Interface mutations in an antibody Fv designed against LeuO

The target is the HTH-type transcriptional regulator LeuO from Pseudomonadota, represented by what may be a single domain: MTDLCKLDLNLLKAFVVLLDECNVSRSAQRLSVTQPAMSGILNRLRESFNDPLFVRVQHGMQPTDRAIELGKIARQILTDTPLSTNTPQQAGCLK

The starting design is an antibody Fv: VH: EVQLEQSGAELMKPGASVKISCKATGYTSTAYDMEWIKQRPGHSLEWIGEIDTDENKIYYNEKVKGKVTFTADASSNTAYMQLSSLTSEDSAVYYCARIYGGRFYWGQGTTLTVSS VL: DIELTQSPATLSVTPGDSVSLSCRASQSVSLKLHWYQQKSHESPRLLIKYADTLLSGIPSRFSGSGSGTDFTLSINSVETEDFGVYFCQQIKGGPSTFGGGTKLDIK

Here is the predicted structure of the unmutated complex.
Amino acid sequence: MTDLCKLDLNLLKAFVVLLDECNVSRSAQRLSVTQPAMSGILNRLRESFNDPLFVRVQHGMQPTDRAIELGKIARQILTDTPLSTNTPQQAGCLK
Amino acid sequence: EVQLEQSGAELMKPGASVKISCKATGYTSTAYDMEWIKQRPGHSLEWIGEIDTDENKIYYNEKVKGKVTFTADASSNTAYMQLSSLTSEDSAVYYCARIYGGRFYWGQGTTLTVSS
Amino acid sequence: DIELTQSPATLSVTPGDSVSLSCRASQSVSLKLHWYQQKSHESPRLLIKYADTLLSGIPSRFSGSGSGTDFTLSINSVETEDFGVYFCQQIKGGPSTFGGGTKLDIK
């Protein structure tokens, strides 16, 4: 699945948090979930986009170029969504 | 709001050692991800390394390995950088920095002067 | 180590001018380049992450572009508060490195 418009909004919010923190533990804290739950979310995102999204480098975790590009679209979708809830909603697609 | 407060300026002799502190305050965090950056007067920034207590890992720039030691104290939310065998080339402003909530927070800097 | 070369070293402008600052990497860093502003006696401030993503609270007159080896920071209609030194940073590989800086001075 490569279409951001089909992704659960909660999963999309988690993706943006991962992009902001570039750290699973901090992302888990920010989302009030356990670190294993956050790792599971990352795995679902990887499957949905068929991309690693984040890779380990010499001094930490960094997004792939694909993740950086997807992040711009993801933030736009979250900004354009009138309700920010835990209820899954289909966000509007820009293209 | 996250705030990074560094220890004060240091005047040291060559050959001595110094320990610079960086205390984090603000939103709750038990993680001590802290980067350290050096800036000599009139020069660019130089990445020294990072301590990541979540993964129990320390990363040093290879050029400073053996010069620098990172530690952290969870009970005081404080990260430390020790520099040993000081020379005049160690004279610089040293910054701690961390990413939190998508923002990059910097300490105010600690000026180290090494002179005979 | 990946070397970043910033040009020009100094740029003197009048408020209201538009400027572009260059950062060239010795090898591709893809999109993994950040831009900082440092005013005299202050800590650096992150302006732009990942080549072109403006941080919240940074005025929209700032923009970034480029990928690979060639990157540009643009300031549309410079204001007096924009004077200072601008650094690029790569986070792609090896130890993270910074450019030598471009000083933006009032003419």
């Amino acid at each position: 699945m490569t279409d951001l418009c089909k992704l659960d909004l909660n999963l999309l919010k988690a993706f943006v948090v991962l992009l902001d923190e570039c750290n699973v533990s901090r992302s888990a804290q920010r989302l009030s979930v356990t670190q294993p739950a956050m790792s599971g979310i990352l795995n679902r995102l990887r499957e949905s986009f068929n991309d690693p999204l984040f890779v380990r480098v010499q001094h930490g975790m960094q997004p792939t170029d694909r993740a950086i590009e997807l992040g711009k679209i993801a933030r736009q979708i979250l900004t354009d969504t009138p309700l920010s809830t835990n209820t899954p909603q289909q966000a509007g697609c820009l293209k | 709001e996250v705030q990074l407060e560094q220890s004060g300026a240091e005047l040291m002799k060559p050959g001595a050692s110094v320990k610079i502190s960086c205390k984090a305050t603000g939103y709750t965090s038990t993680a001590y991800d802290m980067e350290w950056i050096k800036q000599r007067p009139g020069h660019s920034l130089e990445w020294i390394g990072e301590i990541d207590t979540d993964e129990n890992k320390i990363y040093y720039n290879e050029k400073v390995k053996g010069k620098v030691t990172f530690t952290a104290d969870a009970s005081s939310n404080t990260a430390y950088m020790q520099l040993s065998s000081l020379t005049s080339e160690d004279s610089a402003v040293y910054y701690c920095a961390r990413i939190y909530g998508g923002r990059f927070y910097w300490g105010q800097g600690t000026t180290l002067t090494v002179s005979s | 180590d990946i070397e970043l070369t910033q040009s020009p070293a100094t740029l003197s402008v009048t408020p209201g001018d538009s400027v572009s600052l260059s950062c060239r990497a010795s090898q591709s860093v893809s999109l993994k380049l950040h831009w900082y502003q440092q005013k005299s006696h202050e800590s650096p401030r992150l302006l732009i992450k990942y080549a072109d993503t403006l941080l919240s609270g940074i005025p929209s007159r700032f923009s970034g572009s480029g990928s690979g080896t060639d990157f540009t920071l643009s300031i549309n209609s410079v204001e007096t508060e924009d004077f200072g030194v601008y650094f690029c940073q790569q986070i792609k590989g090896g130890p993270s490195t910074f450019g030598g800086g471009t000083k933006l001075d009032i003419k």

Binder residues carry the prefix VH or VL and are numbered sequentially along each chain, not by an antibody scheme; residues without a prefix belong to the target. The site comprises a largely helical stretch from D20 to R30, a strand and loop segment from R56 to P63, and a helical face bearing D65, I68, E69, K72 and R75. All structures and effects described here come from computational assessment of the interface, with nothing measured experimentally.

At the outset, VH D33 and VH E55 form salt bridges with R26 and R56, respectively, while VH W47 and VH Y59 lie against H59. VL L31, VL K32 and VL Y50 gather around I68, VL K49 pairs with D20, and VL D52 pairs with K72. Each candidate is made from, and compared with, the best design so far, called the incumbent.

Candidate 1, VH D54N + VL S96Y, is predicted to be neutral. The asparagine gives up the aspartate's hydrogen bond to S25 and finds no lasting contact, whereas the tyrosine rests against H59, which the serine only grazes. A loss and a gain may cancel, or both may be minor. The starting design remains the incumbent.

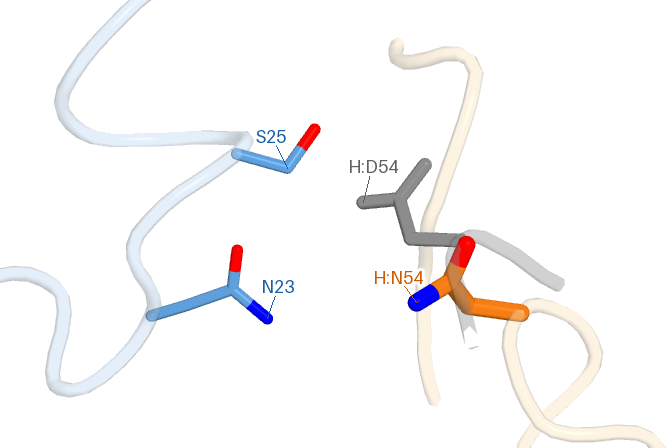
VH D54N is shown with target N23 and S25, with the old side chain in gray, the new one in orange and target residues in blue. Throughout, dashed lines are the polar contacts of just the one model drawn; a bond that most other predictions lack is treated as absent in the text.

Candidate 2 carries VH D33S + VL Y50W and scores level with the incumbent. Serine cannot keep the salt bridge to R26, and tryptophan covers P63 and I68 much as tyrosine does. The larger aromatic ring appears to be accommodated, but neither mutation is retained.

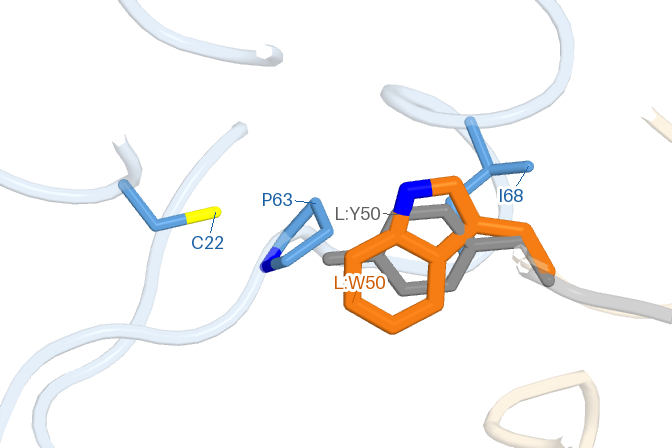
VL Y50W is shown with target C22, P63 and I68.

In candidate 3, VH D54S + VL I91E leaves predicted binding about unchanged. The serine makes only marginal contact with N23 and S25, and the hydrogen bond to S25 disappears, as does that between VL K32 and Q62. VL E91 keeps its own bond to Q62, which is made through the binder's backbone and so need not depend on the side chain. The incumbent stands.

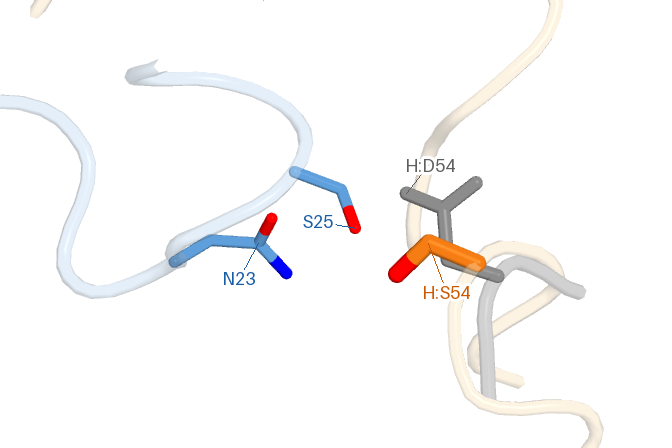
VH D54S is drawn beside target N23 and S25.

Candidate 4, VL K32H + VL T53Q, is predicted to bind more tightly. Histidine preserves the lysine's hydrogen bond to the P63 backbone and replaces its bond to Q62 with close contact against Q62 and P63. Glutamine lies along K72, which the shorter threonine scarcely reaches. A compact ring and a longer polar side chain may each improve the fit, although their contributions cannot be separated. Both enter the new incumbent.

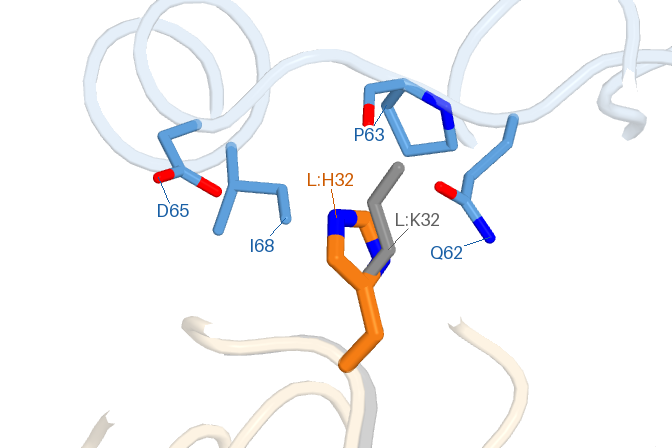
VL K32H is shown among target Q62, P63, D65 and I68.

The single mutation VH D52E, candidate 5, is predicted to be neutral. Lengthening the acid by a methylene group exchanges a glancing contact with N23 for equally faint ones with H59 and G60. The salt bridge from VH E55 to R56 is lost without evident net cost, and the mutation is set aside.

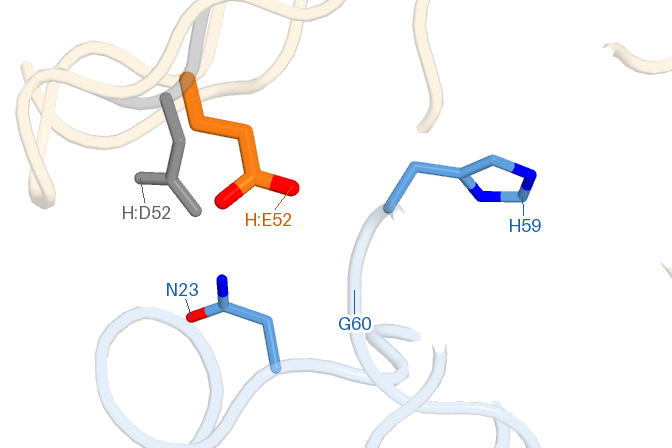
VH D52E is shown with target N23, H59 and G60.

Candidate 6 combines VH D33Y + VL G94E and scores about the same as the incumbent. Tyrosine lies against R26 in place of the salt bridge. Glutamate, unlike the glycine, makes substantial contact with Q58 and H59, hydrogen bonding to the backbone of the former and also to the latter. These additions may offset the missing charge pair, but the candidate is not adopted.

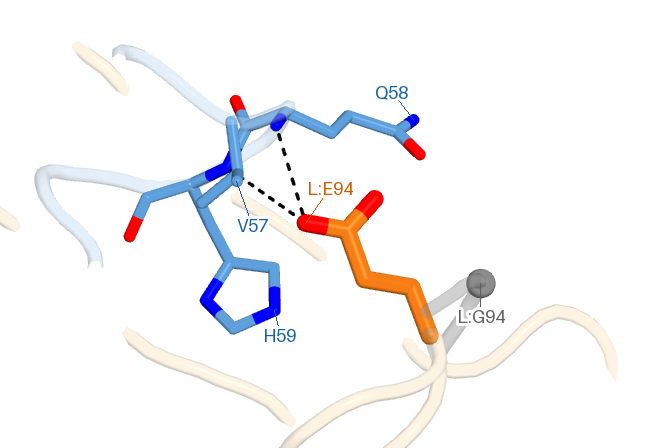
VL G94E is drawn with target V57, Q58 and H59.

Candidate 7, VL L31I + VL P95A, is predicted to bind more weakly and is discarded. Isoleucine still meets D65 and I68, while alanine loses the proline's slight contact with Q58. Nearby, VL H32 gains a hydrogen bond to D65 but loses both its packing and its hydrogen bond at P63. Branching closer to the backbone could displace this neighbor, although removing a proline from CDR-L3 could also disturb the interface.

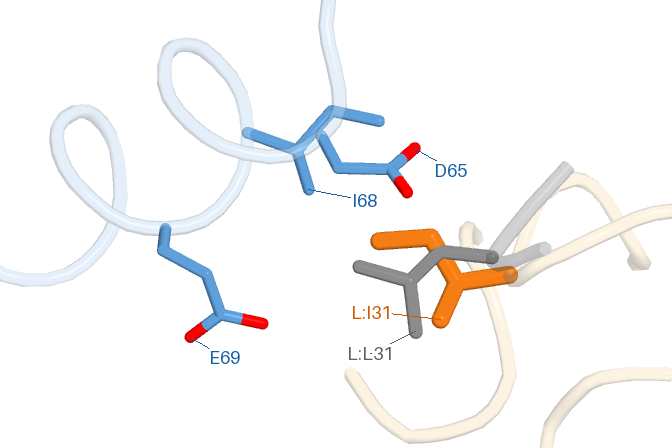
VL L31I is shown with target D65, I68 and E69.

For candidate 8, VH S29T + VH D33Y, the predicted effect is neutral. Threonine loses the serine's hydrogen bond to Q29, and tyrosine again trades the R26 salt bridge for packing. VH D54 no longer rests against S25, and VH E55 no longer pairs with R56. However, VH D52 now forms a salt bridge with R26, suggesting that one nearby acid can stand in for another. The incumbent is unchanged.

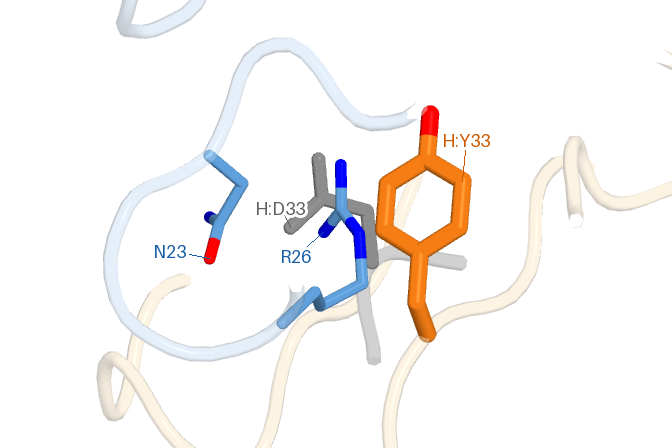
VH D33Y is drawn beside target N23 and R26.

Candidate 9, VH Y32W + VH Y59R, scores on a par with the incumbent. Tryptophan stays at the fringe of R26, like the tyrosine it replaces, and arginine lies against H59 where VH Y59 lies against Q58. Contact seems to be moved more than enlarged, and neither mutation is kept.

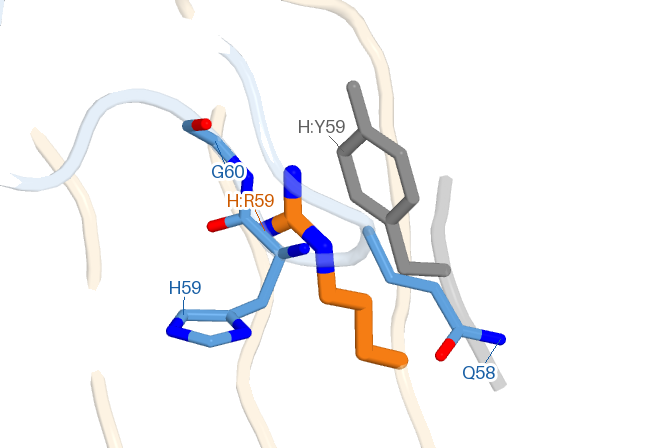
VH Y59R is shown with target Q58, H59 and G60.

In candidate 10, VL G94F is predicted to be beneficial. Glycine offers almost no surface to Q58 and H59, whereas the phenyl ring settles against both. VL H32 also gains contact with I68, and VH Y59 relinquishes Q58. The gain belongs to this one mutation and plausibly reflects a broad, uncharged ring covering the target loop without the cost of desolvating a charge. This candidate becomes the incumbent.

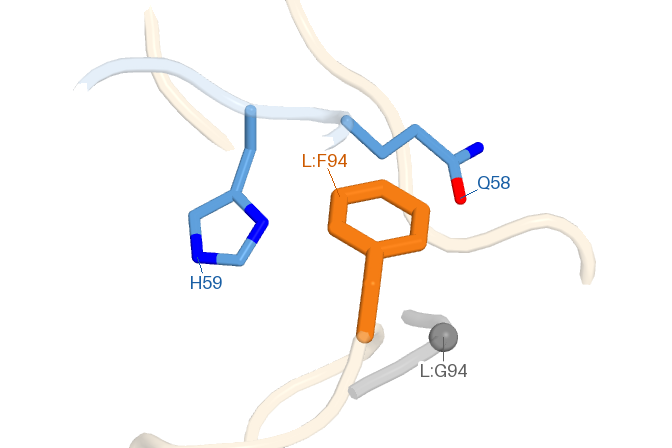
VL G94F is drawn with target Q58 and H59.

Candidate 11, VL K49M + VL D52W, scores far below the incumbent and is dropped. Methionine removes a positive charge near R75, but also the salt bridge to D20, and makes no persistent contact. Tryptophan lies against E69 and K72 at the expense of the K72 salt bridge. Hydrogen bonds from VL Q53 to the I68 backbone and from the VL K92 backbone to Q62 also vanish, although VH Y59 regains Q58 and bonds to its backbone. Added packing apparently cannot replace these polar links; either mutation could bear most of the responsibility.

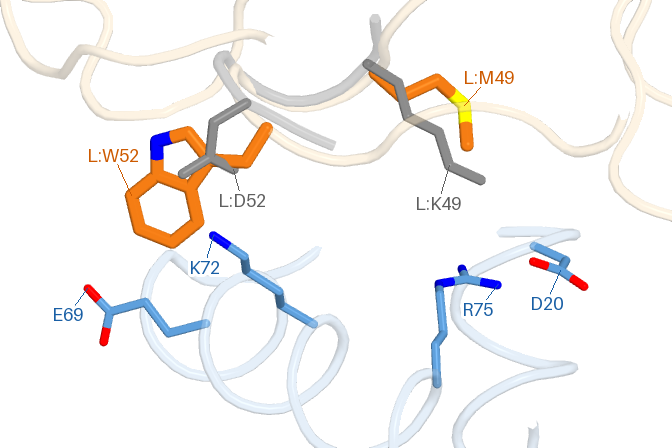
VL D52W and VL K49M are shown with target D20, E69, K72 and R75.

VL I91T alone, candidate 12, makes no appreciable difference to predicted binding. Threonine keeps the main-chain hydrogen bond to Q62, as glutamate does in candidate 3, and a backbone bond appears from VH G102 to E21. The side chain here seems to matter little, and the incumbent is retained.

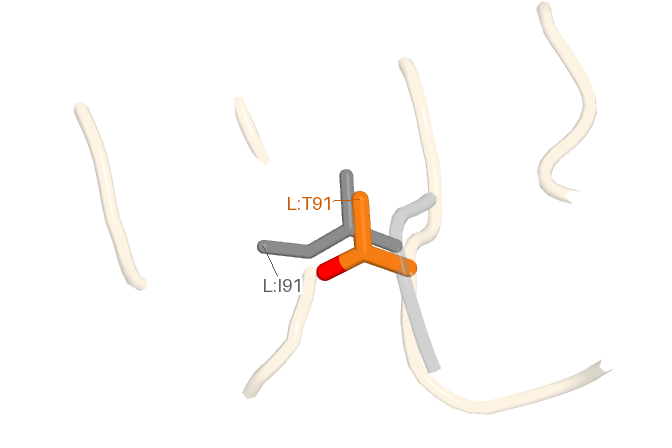
VL I91T is shown with no target residue close enough to be drawn.

Candidate 13 introduces VH E55S + VH Y59P and is predicted to be neutral. Serine forfeits the R56 salt bridge, and proline gives up the tyrosine's contact with H59, merely brushing Q58. VH K57 is also no longer close to the like-charged R56, which may compensate. The pair is not carried forward.

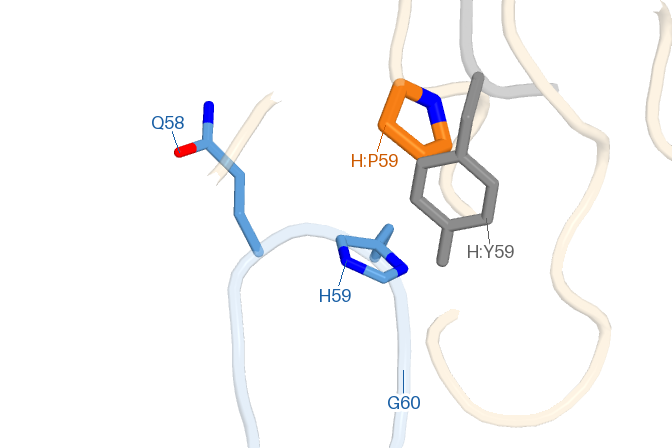
VH Y59P is drawn with target Q58, H59 and G60.

Candidate 14, VH D52N + VL Y50N, is predicted to be deleterious. In the current incumbent VH D52 pairs with R26, whereas its neutral replacement only skims N23. VL N50 still meets I68 but lacks the tyrosine's contact with P63. VL H32 loses its packing against I68 and VL Q53 its bond to that residue's backbone, while VH Y59 picks up Q58. Thinner coverage of P63 and I68 is a plausible cause, as is the lost charge. The incumbent stays.

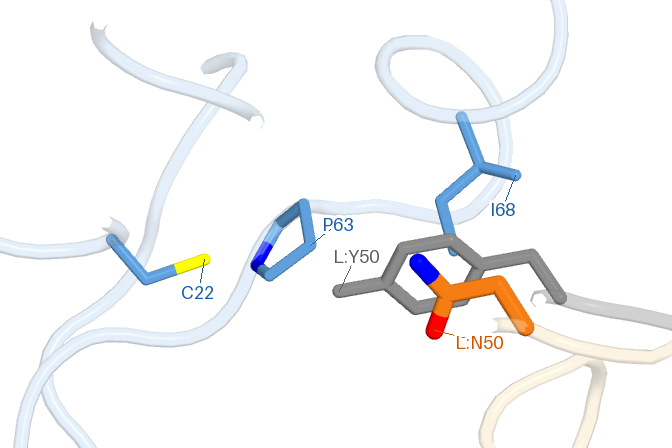
VL Y50N is shown with target C22, P63 and I68.

With VL L31F, candidate 15 is predicted to bind much more weakly and is rejected. Leucine fits against D65, I68 and E69, but the larger phenylalanine hardly engages them. VL H32 loses its hold on P63 and VL Q53 its bond to the I68 backbone, losses that a new contact between VH W47 and H59 does not appear to repay. The rigid ring probably fits poorly against the helix and unsettles its neighbors.

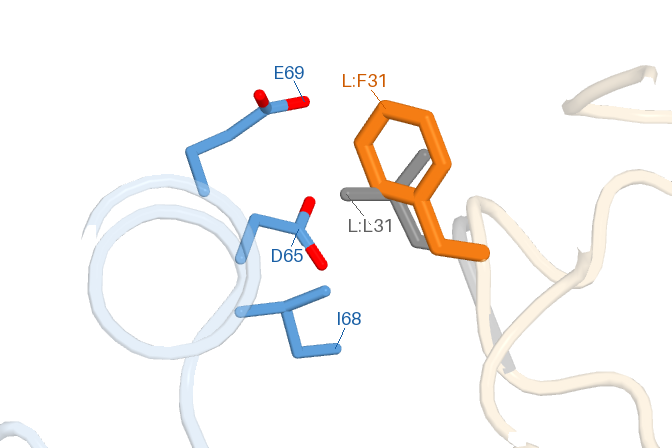
VL L31F is drawn beside target D65, I68 and E69.

Candidate 16, VH I99R + VL I91T, scores above the incumbent and replaces it. VH I99 has only a faint contact with D20, whereas arginine extends along E21; VL T91 preserves the backbone bond to Q62. Because VL I91T alone is neutral in the same background, the gain probably comes from the arginine, by itself or together with the threonine. A positive side chain should suit this acidic patch, although no salt bridge is modelled for it.

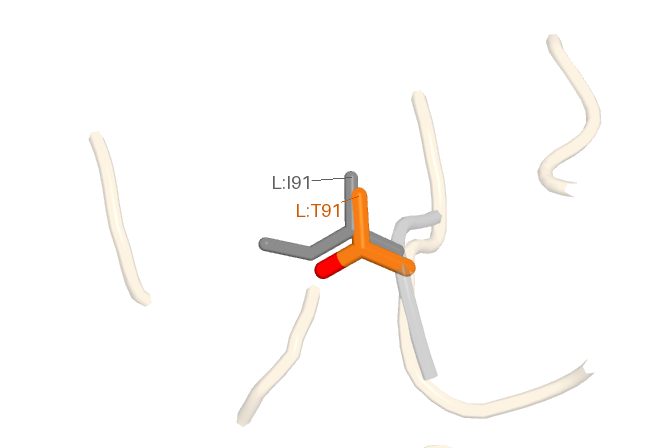
VL I91T is shown on its own, as no target residue lies near enough to be drawn.

The best design overall carries VH I99R + VL K32H + VL T53Q + VL I91T + VL G94F. It scores far above the starting design, and its interface is predicted with moderate confidence. Its sequence is: VH: EVQLEQSGAELMKPGASVKISCKATGYTSTAYDMEWIKQRPGHSLEWIGEIDTDENKIYYNEKVKGKVTFTADASSNTAYMQLSSLTSEDSAVYYCARRYGGRFYWGQGTTLTVSS VL: DIELTQSPATLSVTPGDSVSLSCRASQSVSLHLHWYQQKSHESPRLLIKYADQLLSGIPSRFSGSGSGTDFTLSINSVETEDFGVYFCQQTKGFPSTFGGGTKLDIK

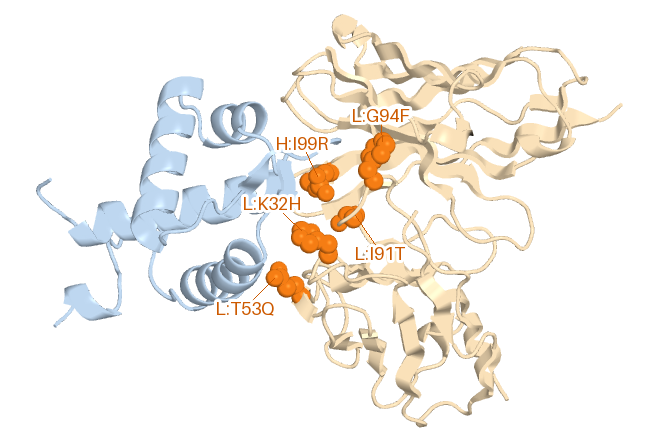
The whole final complex is shown with the target in pale blue, the binder in pale orange and side chains that differ from the start as orange spheres.

The predictions favor a binder that closely covers P63 and I68, with leucine at VL 31, histidine at VL 32 bonded to the P63 backbone, and an aromatic ring at VL 50. Along the same helix as I68, they favor glutamine at VL 53, assessed only together with the histidine, and an acid at VL 52 paired with K72. Phenylalanine at VL 94 suits Q58 and H59, and a long basic side chain at VH 99 appears to suit E21. Backbone hydrogen bonds from VL 91 and VL 92 to Q62, and from VH 101 to E21, complete this arrangement.

The contacts of VH 33, VH 54, VH 55 and VH 59 look more negotiable, since changes there are neutral in the pairs examined. The predictions disfavor an aromatic ring at VL 31, and possibly a β-branched residue. With the caution due to paired mutations, they also argue against removing the charges at VL 49 and VL 52 together, or shrinking VL 50 while neutralizing VH 52. Every candidate predicted to bind more weakly loses an interaction with P63 or I68, making that patch the first to preserve.